# A nanobody against an AsnC/Lrp ligand binding domain

The starting design is a 113-residue nanobody (VHH) modelled against a helix, a loop and a strand of its target, a transcription regulator AsnC/Lrp ligand binding domain-containing protein from a marine sediment metagenome.

Target sequence: MTSSAYVLINATPQKISEVLINIRKASSVNSAYAVTGPYDIIAYIEAEDINEVGKAVVFQIQGVEGVTKTLTCMVVEV

Starting design: DVQLQASGGGSVQAGGSLRLSCVASQNISSFGVMGWYRQVPGSQRERVALIRAGDTDYAGSVEGRFTISRDNAKNSIYLQMNNLKPEDSAVYYCRALVDDAYWGQGTQVTVSS

Predicted starting complex, target first:
Amino acid sequence: MTSSAYVLINATPQKISEVLINIRKASSVNSAYAVTGPYDIIAYIEAEDINEVGKAVVFQIQGVEGVTKTLTCMVVEV
Amino acid sequence: DVQLQASGGGSVQAGGSLRLSCVASQNISSFGVMGWYRQVPGSQRERVALIRAGDTDYAGSVEGRFTISRDNAKNSIYLQMNNLKPEDSAVYYCRALVDDAYWGQGTQVTVSS
């Protein structure tokens, strides 16, 4: 059983392309795209449970140089 | 604004140790990830070690030799660097991700063979 999240990511403007490349290398990140709107990148991640989603966000996304802000939106069933 | 002040760099012989300190201008207990990065002139800045609450993460090249730690009472993080090698020579920067990314000034580490 896995947990999934969309992570909204802001980056230093000069580094958006570099950040996107590094986000896509992260093991928990299935896909990521630069987007329009109030955030620069949206990444889709999967992990074993919600705690592992949190660790992935902190260490695999927030640790990427150039990331300035993240917002994690957990996928839910409705 | 968060201000970060890094210190503790210096020159040592290979095999030696150094301890870097990074002091924040405000309470760090509610901060997200903090960590250390390093840069050699002409190269990209690379991640060295990250810390959040009780969890840590290290670059493979320093794992087992470097230890990151956090002291909330002193609003500080530290990097204990043991068994230093010439390839560890770099300017070291601390970073905190709070409501934005904040960087300290660099501190030079030079390891001679």

Residues are numbered sequentially along each chain, without an antibody numbering scheme. All structures and binding effects here are inferred by computation, not observed.

On the target helix, F59 is surrounded by the binder's CDR2 residues L50, R52, D55 and D57, while V58 and Q62 meet V33 of CDR1. In CDR3, R95 hydrogen bonds to the target backbone, and L97 and A101 rest against target T68. From the framework, Y37 hydrogen bonds to the backbone of target G63, and R45 and W103 meet target E65, with R45 forming a salt bridge.

## CDR2 and CDR3 along the helix and strand

What does D57->N, an acid-to-amide mutation in CDR2, do to the starting design?

Prediction: Binding is expected to stay about the same. Both side chains lie against target F59, which suggests that this contact does not need a negative charge. The starting design remains the current lead.

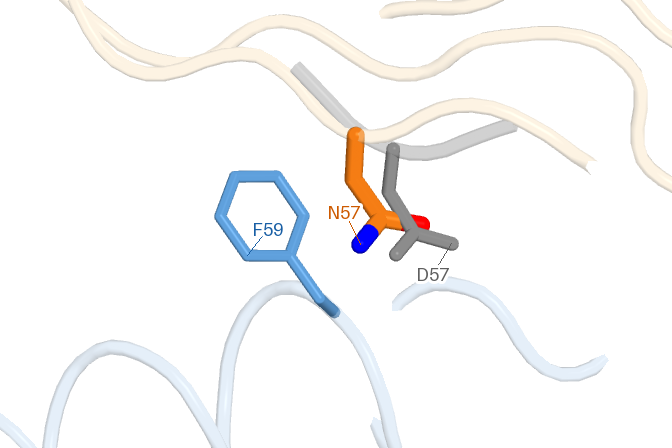
D57->N is shown beside target F59, with the old side chain gray, the new one orange and the target blue. The close-ups each come from a single predicted structure, whose polar contacts are dashed; a bond that most other predictions lack is treated as absent in the text.

How does shortening a CDR2 side chain with I51->V affect binding?

Prediction: It is predicted to weaken binding greatly. I51 only grazes target F59, yet the mutant has no reliable placement on the target. So small a contact does not explain the loss; isoleucine may instead support the shape of CDR2.

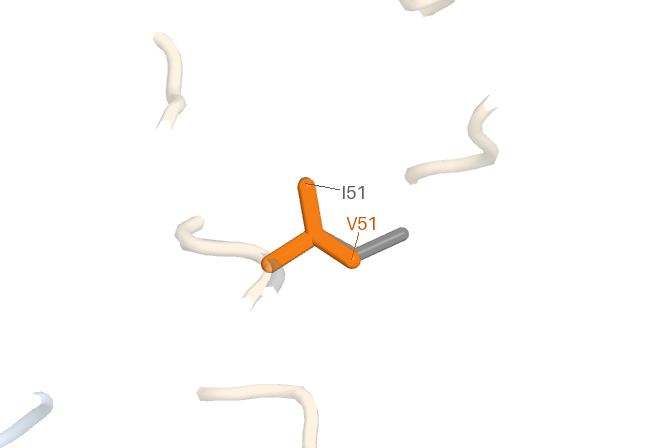
I51->V is laid onto the earlier design's pose, with no target residue near enough to draw.

What if L50->F puts an aromatic ring in CDR2?

Prediction: The ring is expected to hurt badly. L50 sits against target F59, whereas the mutant finds no convincing bound position. Two aromatic rings can pack well, but the space here may suit only the smaller, more flexible leucine.

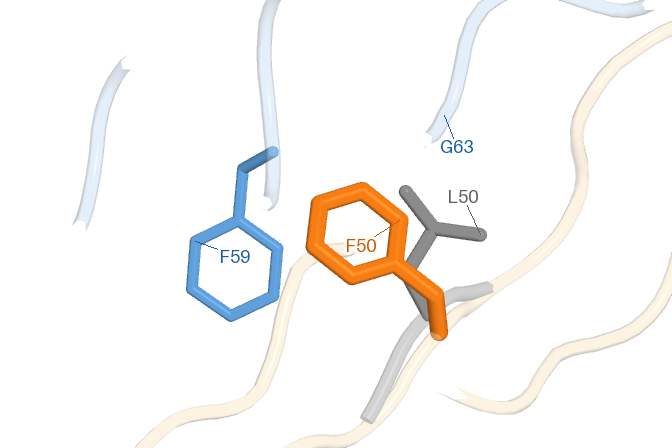
L50->F is overlaid on the earlier pose with target F59 and G63.

What follows when L97->G removes a side chain from CDR3?

Prediction: Much weaker binding is predicted. L97 contacts target Q62, V67 and T68, and without it the complex cannot be modelled with confidence. Glycine probably leaves a gap in that packing and may also loosen the loop.

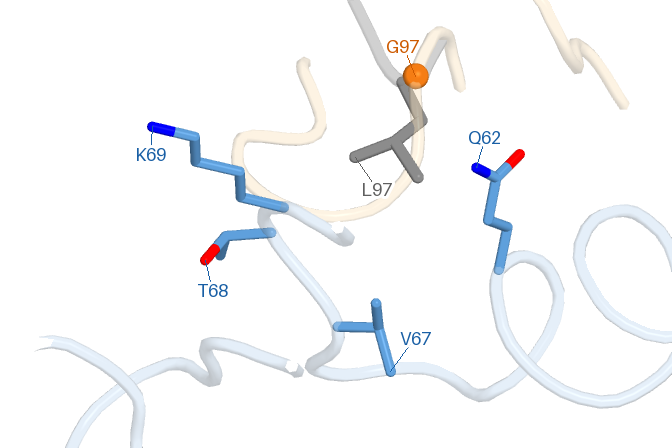
L97->G is overlaid on the earlier pose with target Q62, V67, T68 and K69.

Back in CDR2, how does D57->T fare?

Prediction: This mutation is expected to hurt severely. Aspartate leans on target F59, but the threonine mutant has no dependable pose. Since neutral asparagine is tolerated, threonine's branching next to the backbone is a likelier cause than the lost charge.

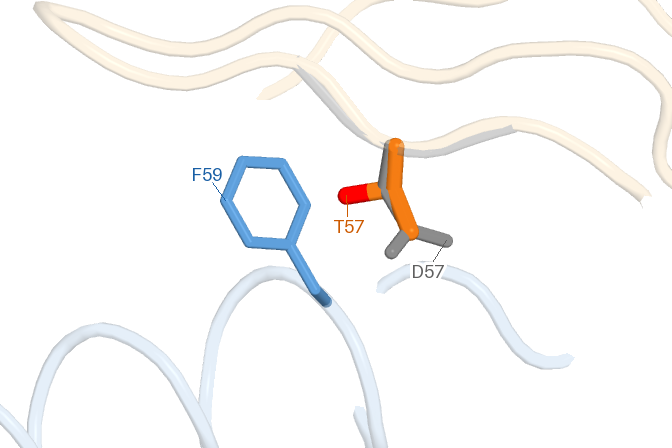
D57->T is placed on the earlier pose beside target F59.

What is the effect of D55->G in the same loop?

Prediction: It is predicted to weaken binding sharply. D55 also touches target F59, and with glycine the binder's placement becomes uncertain. Lost packing or extra loop flexibility could be responsible. The starting design is still the current lead.

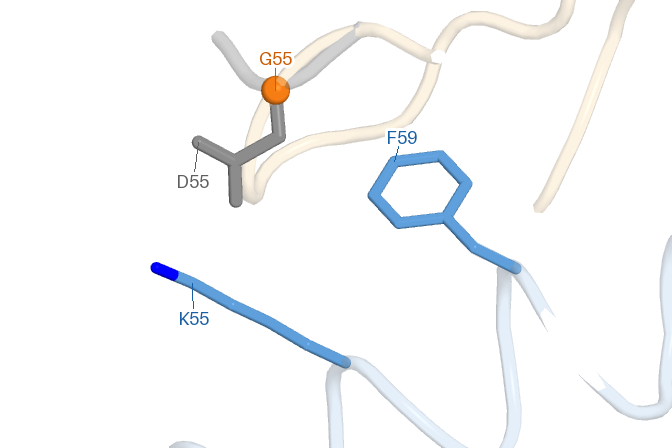
D55->G is placed on the earlier pose with target K55 and F59.

## CDR1 and the helix

How does the design respond to G32->E, which adds an acidic side chain to CDR1?

Prediction: The mutation is predicted to strengthen binding greatly. G32 has no consistent target contact, while E32 packs against target Q62 and hydrogen bonds to it, a natural pairing of carboxylate and amide. Elsewhere, binder R47 gains a hydrogen bond to the backbone of target F59, binder R52 and D55 gain packing with target K55, and binder V33 loses its contact with target Q62. The benefit may therefore come from a wider settling of the interface. This mutant becomes the current lead.

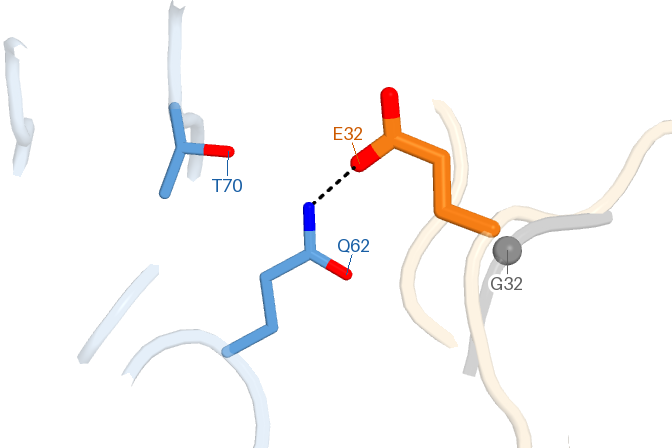
G32->E is shown with target Q62 and T70.

## CDR3 and the target's loop and strand

With E32 in place, what does D99->N do in CDR3?

Prediction: Little change in binding is expected. D99 only brushes target T68, and N99 is similarly marginal beside target T68 and K69. Binder E32 loses its hydrogen bond to target Q62 at no evident cost. The mutation is not kept.

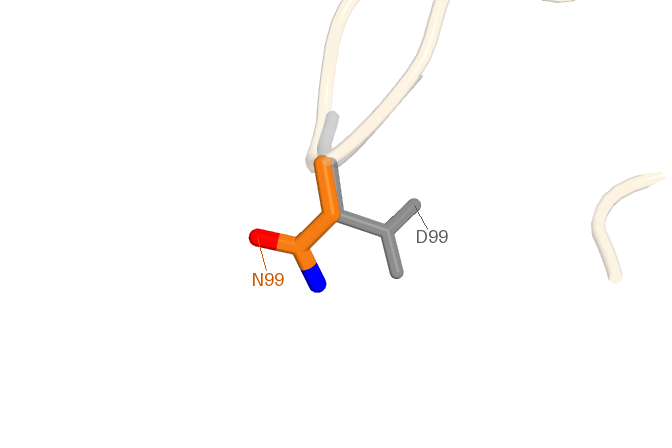
D99->N is shown with no target residue close enough to draw.

What happens when A101->E places a longer, charged side chain in CDR3?

Prediction: It is expected to help. Glutamate retains alanine's contact with target T68 and also reaches target G66, packing against it and hydrogen bonding to its backbone. Glycine leaves its backbone accessible, which plausibly suits a long hydrogen bond acceptor. Binder R95 gains a bond to the backbone of target V64, although binder D55 loses its packing with target K55. The current lead now carries E32 and E101.

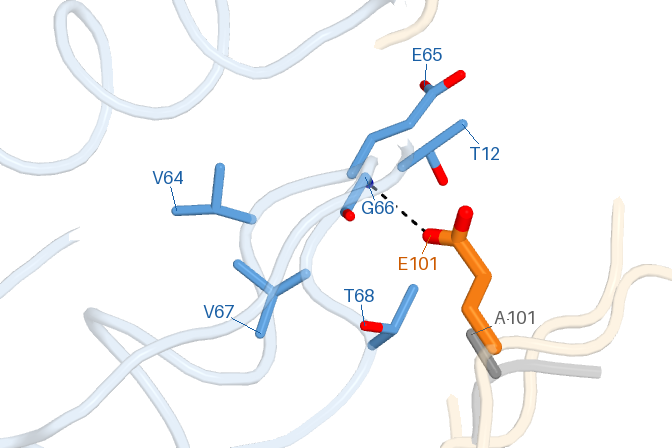
A101->E is shown with target T12, V64, E65, G66, V67 and T68.

Next door, how does D100->S compare with the current lead?

Prediction: Binding is predicted to be essentially unchanged. D100 rests on target T68, which the shorter serine hardly reaches, so that packing seems to contribute little. The current lead keeps D100.

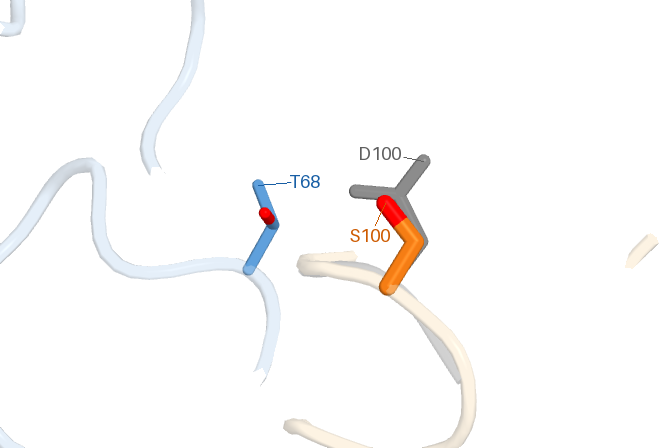
D100->S is shown beside target T68.

What does exchanging a hydrophobic CDR3 side chain for an acid, L97->D, do?

Prediction: The exchange is expected to hurt greatly. In the current lead, L97 lies against target Q62 and T68; the mutant has no trustworthy bound arrangement. Aspartate is shorter and costly to remove from water, probably a poor match for a packed site.

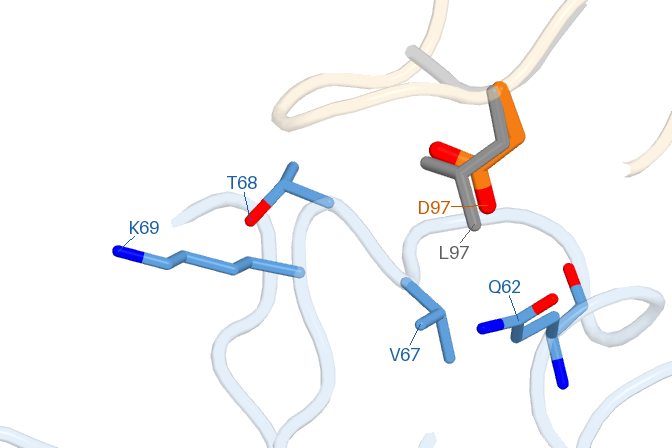
L97->D is laid onto the earlier pose with target Q62, V67, T68 and K69.

And what of R95->Y, at the base of CDR3?

Prediction: Binding is predicted to weaken drastically. R95 hydrogen bonds to the backbone of target Q62, V64 and V67, and no clear pose emerges with tyrosine. Arginine can donate to several carbonyls where a helix ends, an arrangement that a rigid ring with one hydroxyl is unlikely to reproduce.

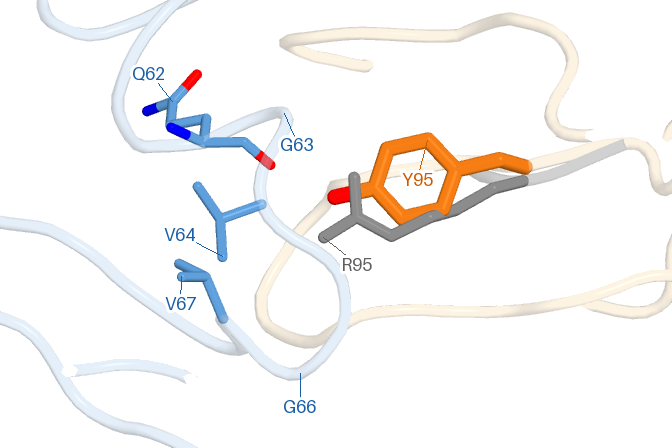
R95->Y is laid onto the earlier pose with target Q62, G63, V64, G66 and V67.

## CDR2 on the helix face

How does a bulky aromatic side chain in CDR2, through D55->W, affect the design?

Prediction: It is expected neither to help nor to hurt appreciably. Binder D55 forms a salt bridge with target K55 and touches F59, while tryptophan spreads over target G54, K55, V58 and F59. Binder L97 gains contact with target V67, and binder R52 loses contact with target F59. The broader packing may simply offset the lost interactions. Given the earlier glycine result, having a side chain here may matter more than its charge. D55 stays.

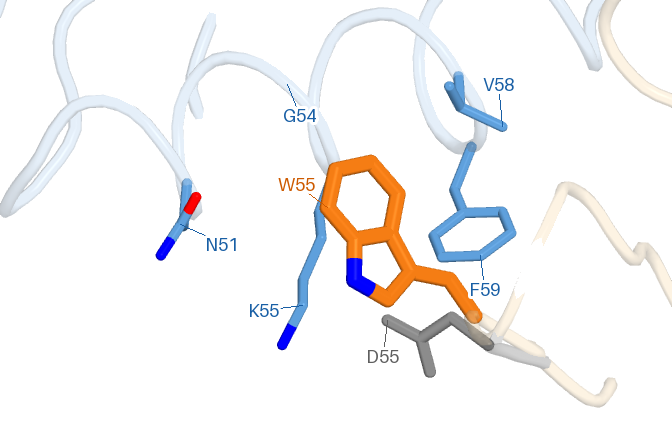
D55->W is shown with target N51, G54, K55, V58 and F59.

## CDR3 and CDR1 around target Q62 and T68

What happens with a polar ring in CDR3, introduced by L97->H?

Prediction: The mutation is predicted to weaken binding. Histidine keeps leucine's contacts with target Q62 and T68, adds target V67 and hydrogen bonds to the T68 backbone. Binder V33 also gains contact with target F59. These additions do not explain the decline, though burying a polar ring may cost more than they return.

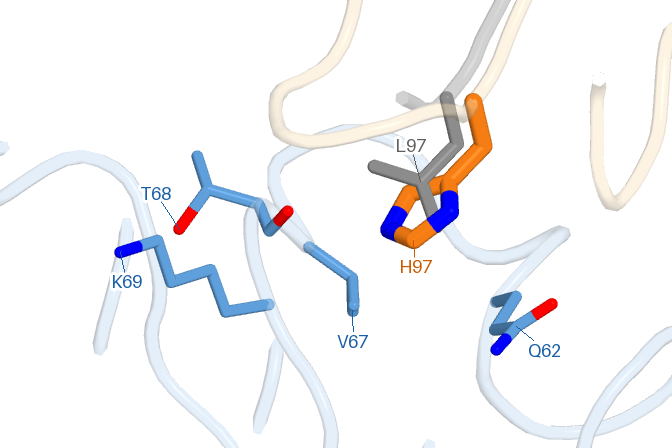
L97->H is shown with target Q62, V67, T68 and K69.

How does the CDR3 loop take D100->G?

Prediction: No real shift in binding is expected. The packing of D100 against target T68 gives way to a hydrogen bond between their backbones. As with serine, the aspartate side chain appears dispensable, but the current lead is unchanged.

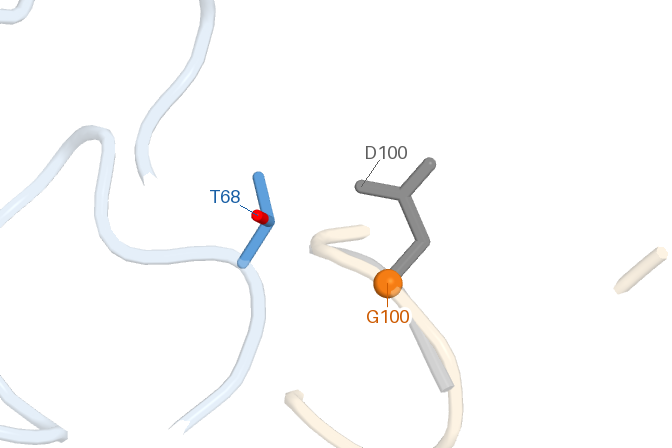
D100->G is shown beside target T68.

In CDR1, what does the hydrophobic mutation E32->I do?

Prediction: Binding is predicted to hold roughly level. The hydrogen bond to target Q62 disappears, and isoleucine makes no lasting target contact. That bond is thus unlikely to be the main reason for glutamate's advantage over glycine.

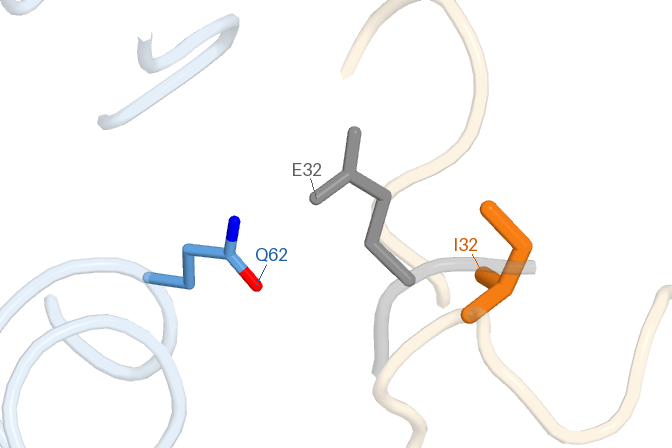
E32->I is shown beside target Q62.

What about a shorter acid at that position, E32->D?

Prediction: The expected effect is negligible. Aspartate only skims target V58 and Q62 in place of glutamate's hydrogen bond, while binder L97 gains contact with target V67. Glutamate, isoleucine and aspartate all fare alike, suggesting that replacing flexible glycine steadies CDR1. E32 is retained.

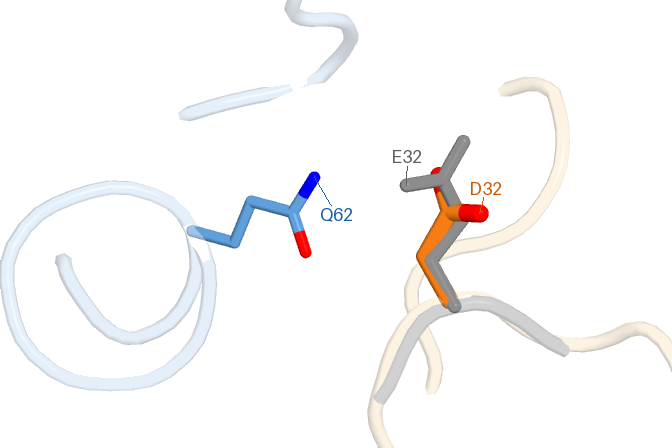
E32->D is shown beside target Q62.

How does a smaller hydrophobic side chain in CDR3, L97->V, compare?

Prediction: It is expected to hurt. Leucine packs against target Q62 and T68, whereas valine scarcely reaches them or target V67. Binder E101 gains a hydrogen bond to target T12 and a salt bridge with target K15, apparently too little to compensate. Reach seems to matter at position 97 as well as hydrophobicity, and leucine stays.

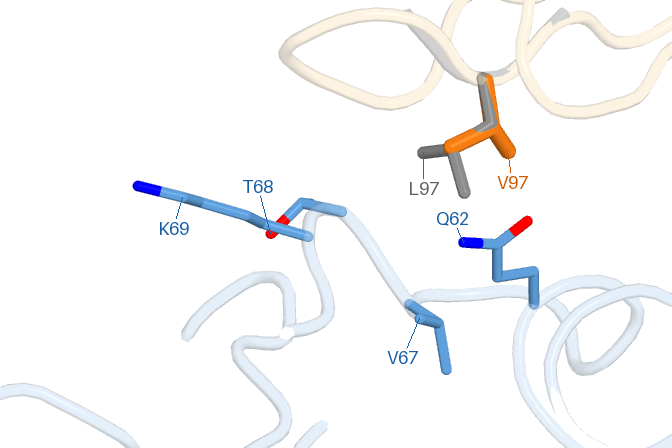
L97->V is shown with target Q62, V67, T68 and K69.

## The whole interface

The best design overall carries G32->E and A101->E and is predicted to bind much more strongly than the starting design, with a confidently modelled interface.

Final design: DVQLQASGGGSVQAGGSLRLSCVASQNISSFEVMGWYRQVPGSQRERVALIRAGDTDYAGSVEGRFTISRDNAKNSIYLQMNNLKPEDSAVYYCRALVDDEYWGQGTQVTVSS

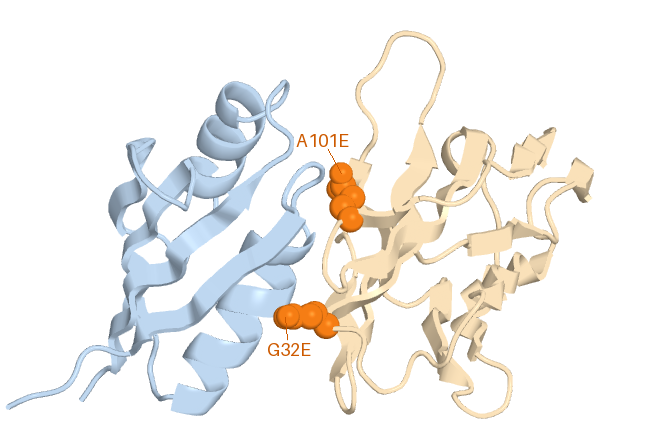
The final complex is shown with the target pale blue, the binder pale orange and the side chains from G32->E and A101->E as orange spheres.

Along the target's helix end, loop and strand, the predictions favor side chains that reach exposed backbone: binder R95 for target Q62, V64 and V67, and binder E101 for target G66. Beside them, they favor leucine at binder position 97 over every smaller or more polar replacement tried. Framework Y37, R45 and W103 keep their contacts with target G63 and E65, although no mutant tests them.

On the helix around target F59, the predictions favor binder L50, with I51 beside it, aspartate or asparagine at 57, and aspartate or tryptophan at 55. In CDR1, position 32 does well with glutamate, aspartate or isoleucine. Binder positions 99 and 100 tolerate the changes tried.

The choices predicted to be worth avoiding in the binder are glycine at 32, 55 or 97, phenylalanine at 50, valine at 51, threonine at 57, tyrosine at 95, and aspartate, histidine or valine at 97. Additional contacts alone do not ensure stronger predicted binding; fit and loop shape appear to matter too.